Interviewer: A histidine on a short helical stretch stands out among the loops and strands of this site. It belongs to a FeoA domain-containing protein from Desulfovibrionales, possibly one domain of it.

The target is: MGAYPLNHFPSGSKVTISSLNAGNGARSKLYAMGLTPGTSIEITSCGGGPCRMKVRNSELVLGQGLASKILAFSSE

The starting antibody Fv, numbered sequentially along each chain, is: VH: EVQLQESGPSLVKPSQTLSLTCSVTGDSVTSGFWSWIRKFPGNKLEYMGYITYSGSAYYHPSLKSRISITRDTSKNQYYLQLNSVTTEDTATYYCARDSIDYWGQGTSVTVSS VL: DIVLTQSPATLSVTPGDSVSLSCRASQSVGTLLHWYQQKSHESPRLLIKYASTRVSGIPSRFSGSGSGTDFTLSINSVETEDFGMYFCQQVFTLPNTFGGGTKLEIK

This is the structural model for those sequences.
């Protein structure tokens, strides 16, 4: 299983960020939210609306635009 | 066991649209990532794109203006359309469950007048 | 795009020889690199996933190593069924890319 945009994974997926495919502005915003390479994410929902996820016991919500800039691979 | 089988024309004229079908058994096209890959003469492989469980697609940037990957969940099939083909699109086309373990047999497509 | 450079382009060997095939990436791909074998008129077969994990059913004479930019597929004591093409693929970022291949042929 390779790395894919975060918003392409089904609900319930456990993934690890491999890289950010983002310009400097989006990258800085994602880093400020603690979304860096190596971060583990559990996707709770992302079916065409905002992507909801758990990261380090916190819940985050990203729009499809920002979620699509995160490349992640399955942790399973 | 997951199996994939490509079908479609073996000869397409320049400027026409190449249309291929991948028939999937043993798994659902609504589960996972389903890709198209082609091998050019000279053994160069190109990852063309994929369709996800939800019907969203990714396309290689060099193909984005003329490629479409779609599916029919009732037939458990997914499709490749490549518009405005040239002789440089001559290749063996593979469907695959993405990148790990299941490939179709491949179908040879020649683009020629 | 990440370019994968495989060397040598052709490797001529006698059955029983041990060989190493190289794949170099233009930037780090961590361990997100796969190795495939493709024989004439067949589809690719996954041998090694994630740089070093042999796929179930693949003979133990195949092994993979490396991380970052430098990767090696090793075949200890080549058998006649091993001749064919070998490709590496990075799955670290999109678009996924393949190396140009190494042809393993009988001397």
């Amino acid at each position: 299983m390779g790395a894919y945009p975060l918003n392409h994974f089904p609900s319930g997926s456990k993934v690890t960020i491999s890289s950010l495919n983002a310009g400097n502005g989006a990258r800085s915003k994602l880093y400020a939210m603690g979304l860096t390479p190596g971060t583990s994410i559990e996707i709770t929902s992302c079916g065409g609306g905002p992507c909801r996820m758990k990261v380090r016991n916190s819940e985050l919500v990203l729009g499809q635009g920002l979620a699509s800039k995160i490349l992640a691979f399955s942790s399973e | 066991e997951v199996q994939l089988q490509e079908s479609g024309p073996s000869l397409v004229k320049p400027s026409q649209t190449l249309s291929l079908t991948c028939s999937v058994t043993g798994d659902s096209v609504t589960s996972g990532f389903w890709s198209w890959i082609r091998k050019f003469p000279g053994n160069k492989l190109e990852y063309m794109g994929y369709i996800t469980y939800s019907g969203s697609a990714y396309y290689h940037p060099s193909l984005k203006s003329r490629i479409s990957i779609t599916r029919d969940t009732s037939k458990n099939q997914y499709y490749l359309q490549l518009n405005s083909v040239t002789t440089e699109d001559t290749a063996t086309y593979y469907c695959a469950r993405d990148s790990i373990d299941y490939w179709g047999q491949g179908t040879s497509v020649t683009v020629s007048s | 795009d990440i370019v994968l450079t495989q060397s040598p382009a052709t490797l001529s060997v006698t059955p029983g020889d041990s060989v190493s095939l190289s794949c170099r990436a233009s930037q780090s791909v961590g361990t997100l690199l796969h190795w495939y074998q493709q024989k004439s008129h067949e589809s690719p077969r996954l041998l090694i996933k994630y740089a070093s994990t042999r796929v179930s059913g693949i003979p133990s004479r195949f092994s993979g190593s490396g991380s970052g930019t430098d990767f090696t597929l090793s075949i200890n004591s080549v058998e006649t069924e091993d001749f064919g093409m070998y490709f590496c693929q990075q799955v670290f970022t999109l678009p996924n890319t393949f190396g140009g291949g190494t042809k393993l042929e009988i001397k």

How do they meet?

Designer: Every structure and binding effect here is inferred by computation, not observed. Heavy Phe33, Tyr50 and Thr52 surround that histidine, target His8. The light chain meets the target's N-terminal residues and the strands bearing Ser18, Ser19 and Phe73.

Interviewer: What does heavy p.Thr52Ser/p.Asp101Asn do?

Designer: It ranks better and becomes the current lead. In CDR-H2, the smaller Ser52 only grazes target His8, where threonine rests against it. Position 101 loses its charge but has no stable contact either way. The contacts don't explain the gain, and neither change can claim it alone.

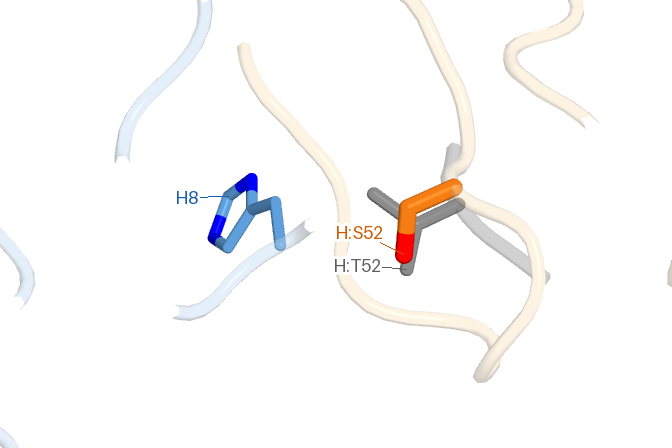
Heavy p.Thr52Ser beside target His8, with the old side chain gray, the new one orange and target residues blue. Each close-up shows one of several predicted models, with close polar atoms joined by dashes; the description keeps to bonds found in a majority of the models.

Interviewer: And light p.Tyr50Phe/p.Phe92Lys?

Designer: Computed binding goes down sharply. Without its hydroxyl, CDR-L2 position 50 loses a hydrogen bond to the target Met1 backbone, though light His34 gains one. In CDR-L3, Lys92 merely brushes target Ser18 and Ser19, losing phenylalanine's packing and the backbone bond to Ser18. Either loss could matter.

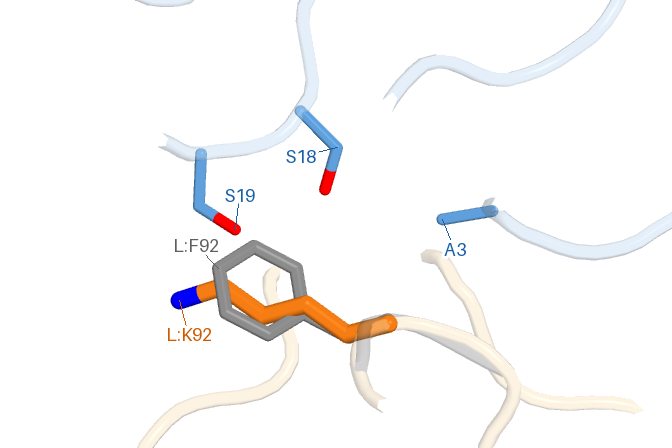
Light p.Phe92Lys with target Ala3, Ser18 and Ser19.

Interviewer: What about heavy p.Tyr53Trp with light p.Leu32Phe/p.Leu94Arg?

Designer: It ranks far worse, with no reliable binding pose. In the current lead, heavy Tyr53 lies along target His8, Phe9 and Pro10, light Leu32 meets Phe73, and light Leu94 meets Pro5. Added bulk or charge may disrupt these largely nonpolar contacts.

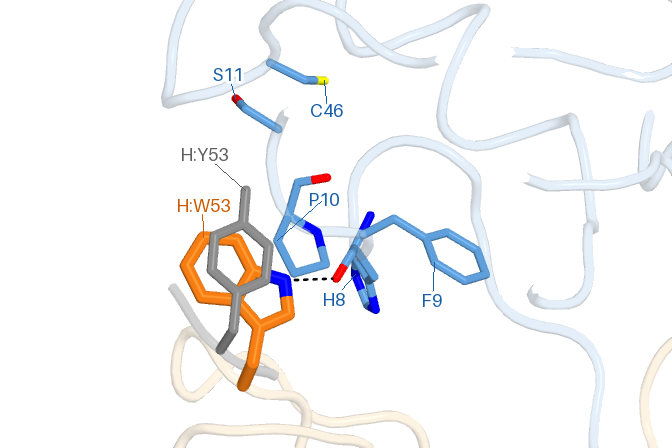
Heavy p.Tyr53Trp with target His8, Phe9, Pro10, Ser11 and Cys46.

Interviewer: How does light p.Asn96Tyr fare?

Designer: It is predicted to be tolerated, with no real gain, so it isn't kept. Asn96 in CDR-L3 has no lasting contact, whereas the longer tyrosine reaches target Gly2 and hydrogen-bonds to the Ala3 backbone. Extra contacts need not improve a ranking.

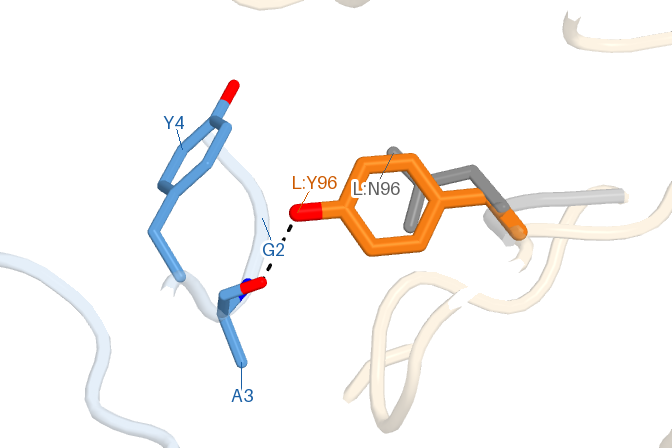
Light p.Asn96Tyr with target Gly2, Ala3 and Tyr4.

Interviewer: And heavy p.Tyr53Arg with light p.Tyr50Ile?

Designer: The pair underperforms in silico. Heavy Arg53 retains target Pro10 but gives up packing against His8 and Phe9, and the bond to Phe9's backbone. Light Ile50 still touches target Met1 but cannot hydrogen-bond to it. Losing either tyrosine could be responsible.

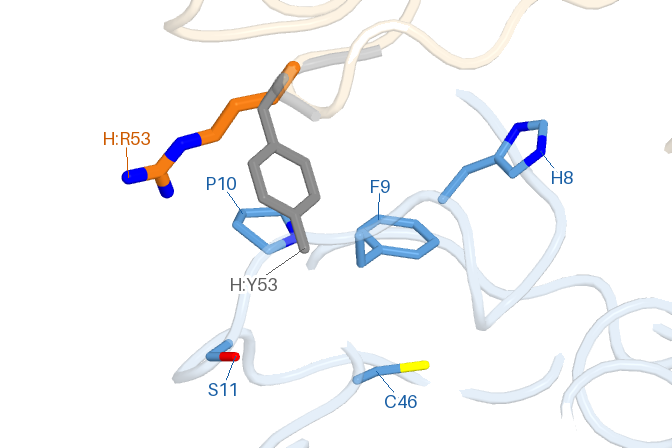
Heavy p.Tyr53Arg with target His8, Phe9, Pro10, Ser11 and Cys46.

Interviewer: What happens with heavy p.Ser99Pro?

Designer: It is predicted to bind better and becomes the current lead. Serine in CDR-H3 hardly reaches target Met1, while proline's nonpolar ring sits against it. Neighbouring heavy Asp98 also gains a hydrogen bond to the target Gly2 backbone. Proline restricts backbone motion, so it may steady the loop.

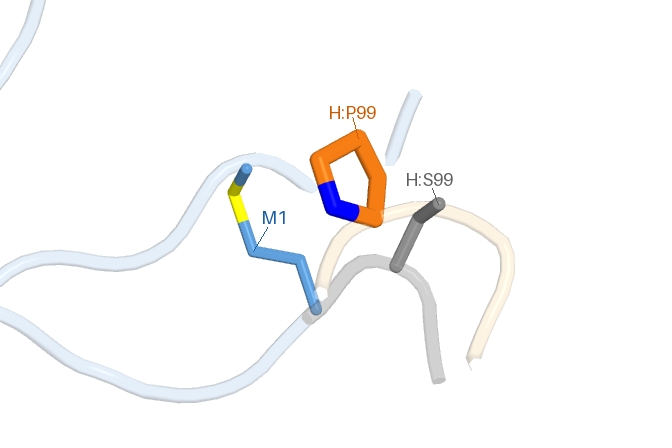
Heavy p.Ser99Pro beside target Met1.

Interviewer: How about heavy p.Ser52Asn with light p.Phe92His?

Designer: That is predicted to be very damaging. Heavy Asn52 trades packing on target His8 for a bond to its backbone. Light His92 adds a bond to target Ser18 but loses Ser19. The new hydrogen bonds may not repay the lost packing and the cost of shedding water.

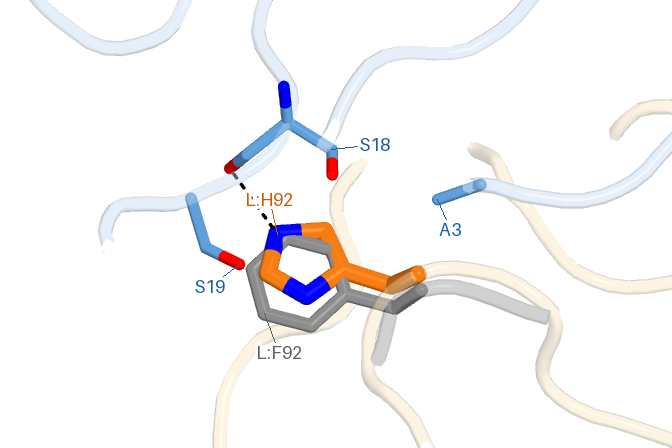
Light p.Phe92His with target Ala3, Ser18 and Ser19.

Interviewer: And heavy p.Phe33Leu/p.Ser52Val/p.Tyr53Phe?

Designer: It ranks much worse. Leu33 in CDR-H1 keeps target Tyr4, His8 and Phe9 but loses Met1, and Val52 still meets His8. Tyr53 now rests only on target Pro10, whereas Phe53 spreads to His8, Phe9, Cys46 and Gly47. Heavy Asp98 loses its bond to target Gly2, and light Phe92 its packing on Ser18, suggesting an unfavorable shift across the interface.

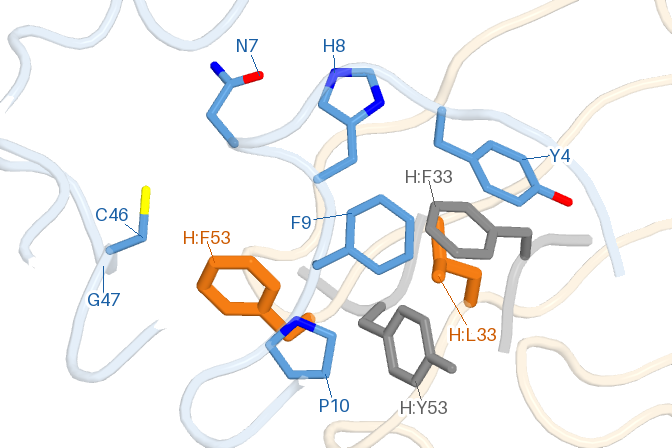
Heavy p.Tyr53Phe/p.Phe33Leu with target Tyr4, His8, Phe9, Pro10, Cys46 and Gly47.

Interviewer: What does heavy p.Tyr53Arg do alone?

Designer: Computed binding falls steeply. Both side chains touch target Pro10, so the contacts don't explain it. A flat aromatic ring may suit proline better than a flexible, charged chain does.

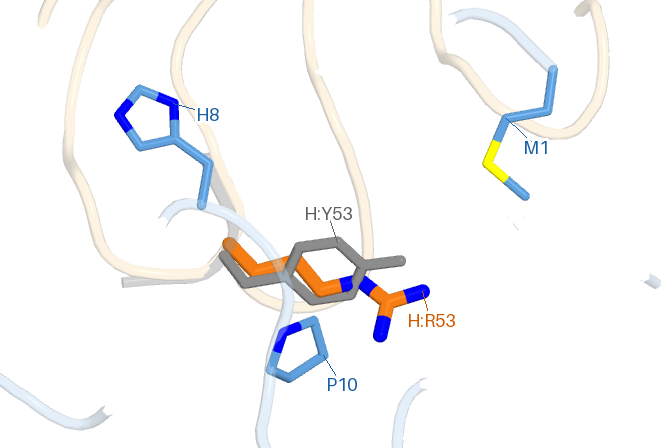
Heavy p.Tyr53Arg with target Met1, His8 and Pro10.

Interviewer: And heavy p.Tyr50Asn with light p.Leu94Ala?

Designer: It underperforms badly in silico, and no dependable pose emerges. Heavy Tyr50 in CDR-H2 normally packs against target Tyr4 and His8 and hydrogen-bonds to His8, while light Leu94 covers target Pro5. Shortening both probably removes too much support.

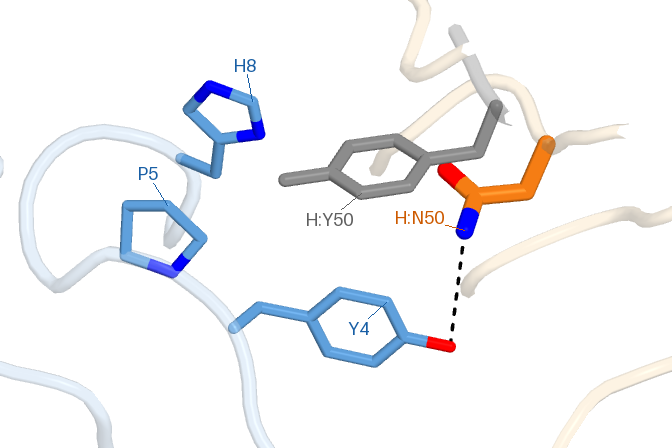
Heavy p.Tyr50Asn with target Tyr4, Pro5 and His8.

Interviewer: What about light p.Asn96Tyr, now alongside heavy Pro99?

Designer: Here it ranks far worse. Tyrosine again reaches target Gly2 and the Ala3 backbone, but heavy Ser52 slips off target His8. That hardly explains so large a drop, though the effect evidently depends on the surrounding sequence.

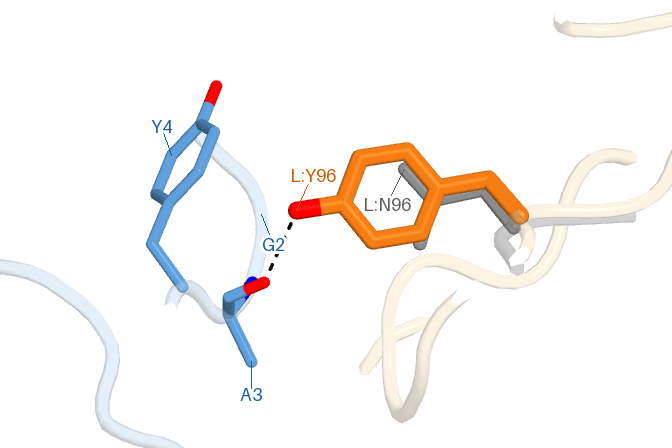
Light p.Asn96Tyr with target Gly2, Ala3 and Tyr4.

Interviewer: And heavy p.Tyr53Ala with light p.Val91Leu/p.Phe92Asn?

Designer: This is predicted to bind much worse. Heavy Ala53 still touches target Pro10, and light Leu91 preserves valine's contacts with target Gly2 and Ala3. Light Asn92 hydrogen-bonds to target Ser18 but no longer lies against either serine. Removing the aromatic rings is a plausible cause.

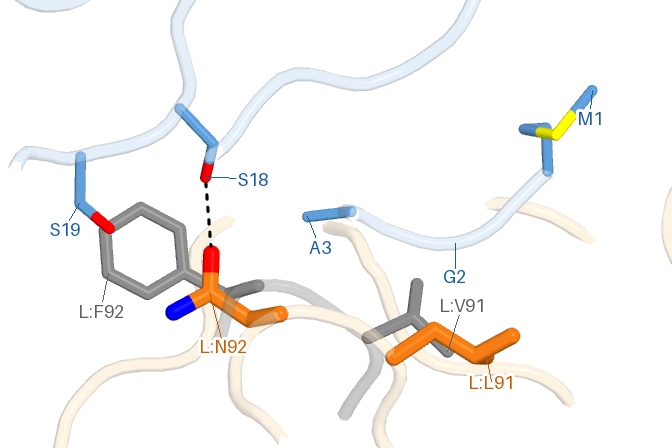
Light p.Phe92Asn/p.Val91Leu with target Met1, Gly2, Ala3, Ser18 and Ser19.

Interviewer: How does heavy p.Phe33Arg/p.Ser52Asn with light p.Phe92Leu do?

Designer: It ranks far worse, and its placement on the target is uncertain. Heavy Phe33 ordinarily nestles among target Met1, Tyr4, His8 and Phe9, where a charge may fit poorly. The residues facing target His8 and Ser18 change too, so the cause isn't isolated.

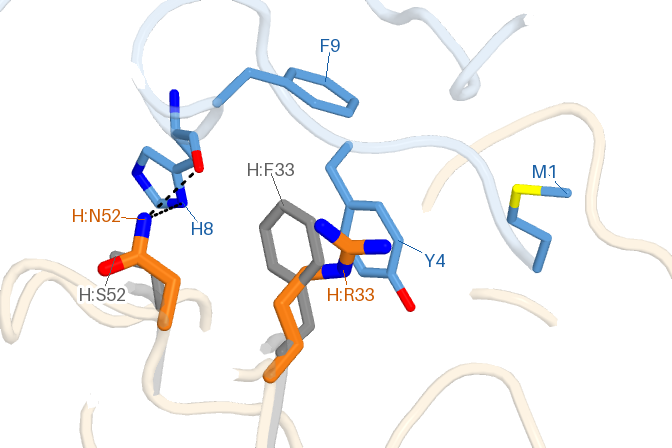
Heavy p.Phe33Arg/p.Ser52Asn with target Met1, Tyr4, His8 and Phe9.

Interviewer: And heavy p.Ile100Gly with light p.Val91Thr/p.Asn96Tyr?

Designer: The combination outperforms in silico and becomes the current lead. Light Thr91 keeps valine's shape and contacts, adding a hydroxyl and a bond to the target Met1 backbone. Light Tyr96 lies along target Gly2, Ala3 and Tyr4, bonding to Ala3's backbone. Light His34 and framework Leu46 now meet target Met1. Heavy position 100 has no steady contact before or after, but glycine may make room. The credit belongs to the set.

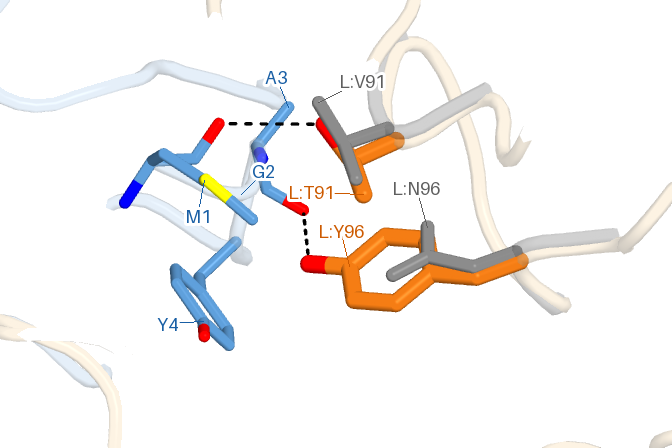
Light p.Val91Thr/p.Asn96Tyr with target Met1, Gly2, Ala3 and Tyr4.

Interviewer: What about light p.Tyr96Arg?

Designer: Computed binding is essentially unchanged, so tyrosine stays. Arginine keeps the bond to target Ala3 and adds one to Tyr4, but stops packing against Gly2 and Ala3. Light Leu32 and Tyr50 pick up target Gly2, while heavy Asp98 and light Thr91 each lose a bond. Gains and losses seem to cancel.

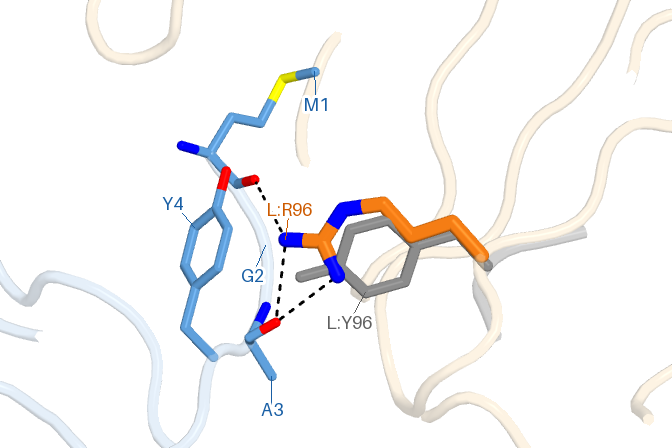
Light p.Tyr96Arg with target Met1, Gly2, Ala3 and Tyr4.

Interviewer: And heavy p.Tyr50Arg with light p.Leu94Tyr?

Designer: It is predicted to be severely damaging, and the antibody sits differently. Heavy Arg50 scarcely reaches target His8, losing tyrosine's hydrogen bond and its contact with Tyr4. Light position 94 leaves target Pro5 for His8. Either change could drive the move.

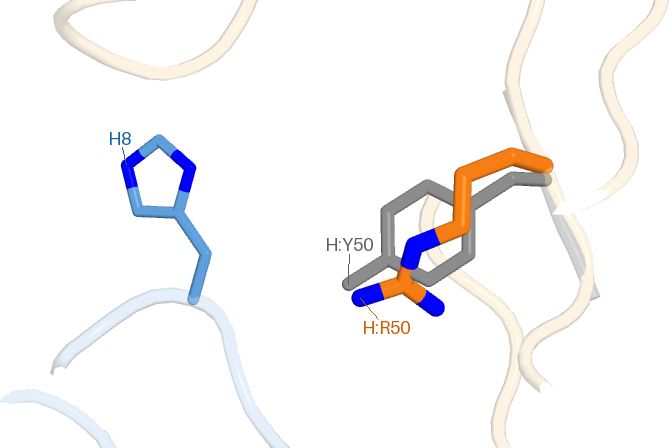
Heavy p.Tyr50Arg near target His8, with the old binder laid onto the new pose.

Interviewer: Which design comes out on top?

Designer: The one carrying heavy p.Thr52Ser/p.Ser99Pro/p.Ile100Gly/p.Asp101Asn and light p.Val91Thr/p.Asn96Tyr. It ranks far better than the start, with a confidently predicted interface.

Its sequence is: VH: EVQLQESGPSLVKPSQTLSLTCSVTGDSVTSGFWSWIRKFPGNKLEYMGYISYSGSAYYHPSLKSRISITRDTSKNQYYLQLNSVTTEDTATYYCARDPGNYWGQGTSVTVSS VL: DIVLTQSPATLSVTPGDSVSLSCRASQSVGTLLHWYQQKSHESPRLLIKYASTRVSGIPSRFSGSGSGTDFTLSINSVETEDFGMYFCQQTFTLPYTFGGGTKLEIK

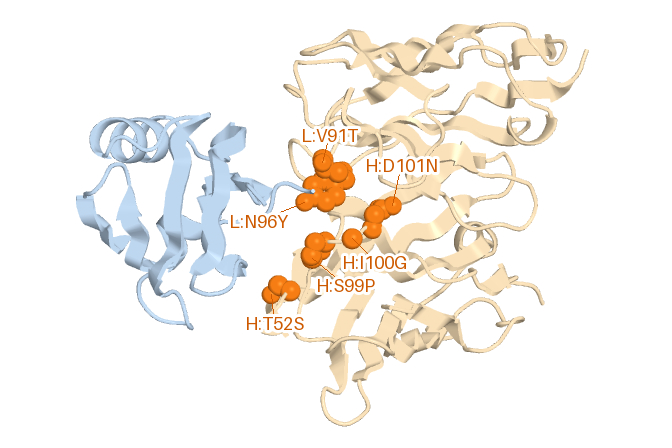
The whole final complex, target pale blue and binder pale orange, with side chains that differ from the start as orange spheres.

Interviewer: So what does this target want from a binder?

Designer: The predictions favor aromatic rings around target Tyr4, His8, Phe9 and Pro10, supplied by heavy Phe33, Tyr50 and Tyr53, with a small serine at heavy 52. They also favor enclosing the target's N-terminus and bonding to its backbone through heavy Asp98 and light Thr91, with proline at heavy 99. Light 96 accepts tyrosine or arginine alongside heavy Gly100 and light Thr91.

On the light chain, they favor keeping Phe92 against target Ser18 and Ser19, Leu94 on Pro5, and Leu32 and Tyr50 by Phe73. They argue against swapping the starting aromatics for charged or small polar residues, even for extra hydrogen bonds, though only arginine at heavy 53 is tested alone.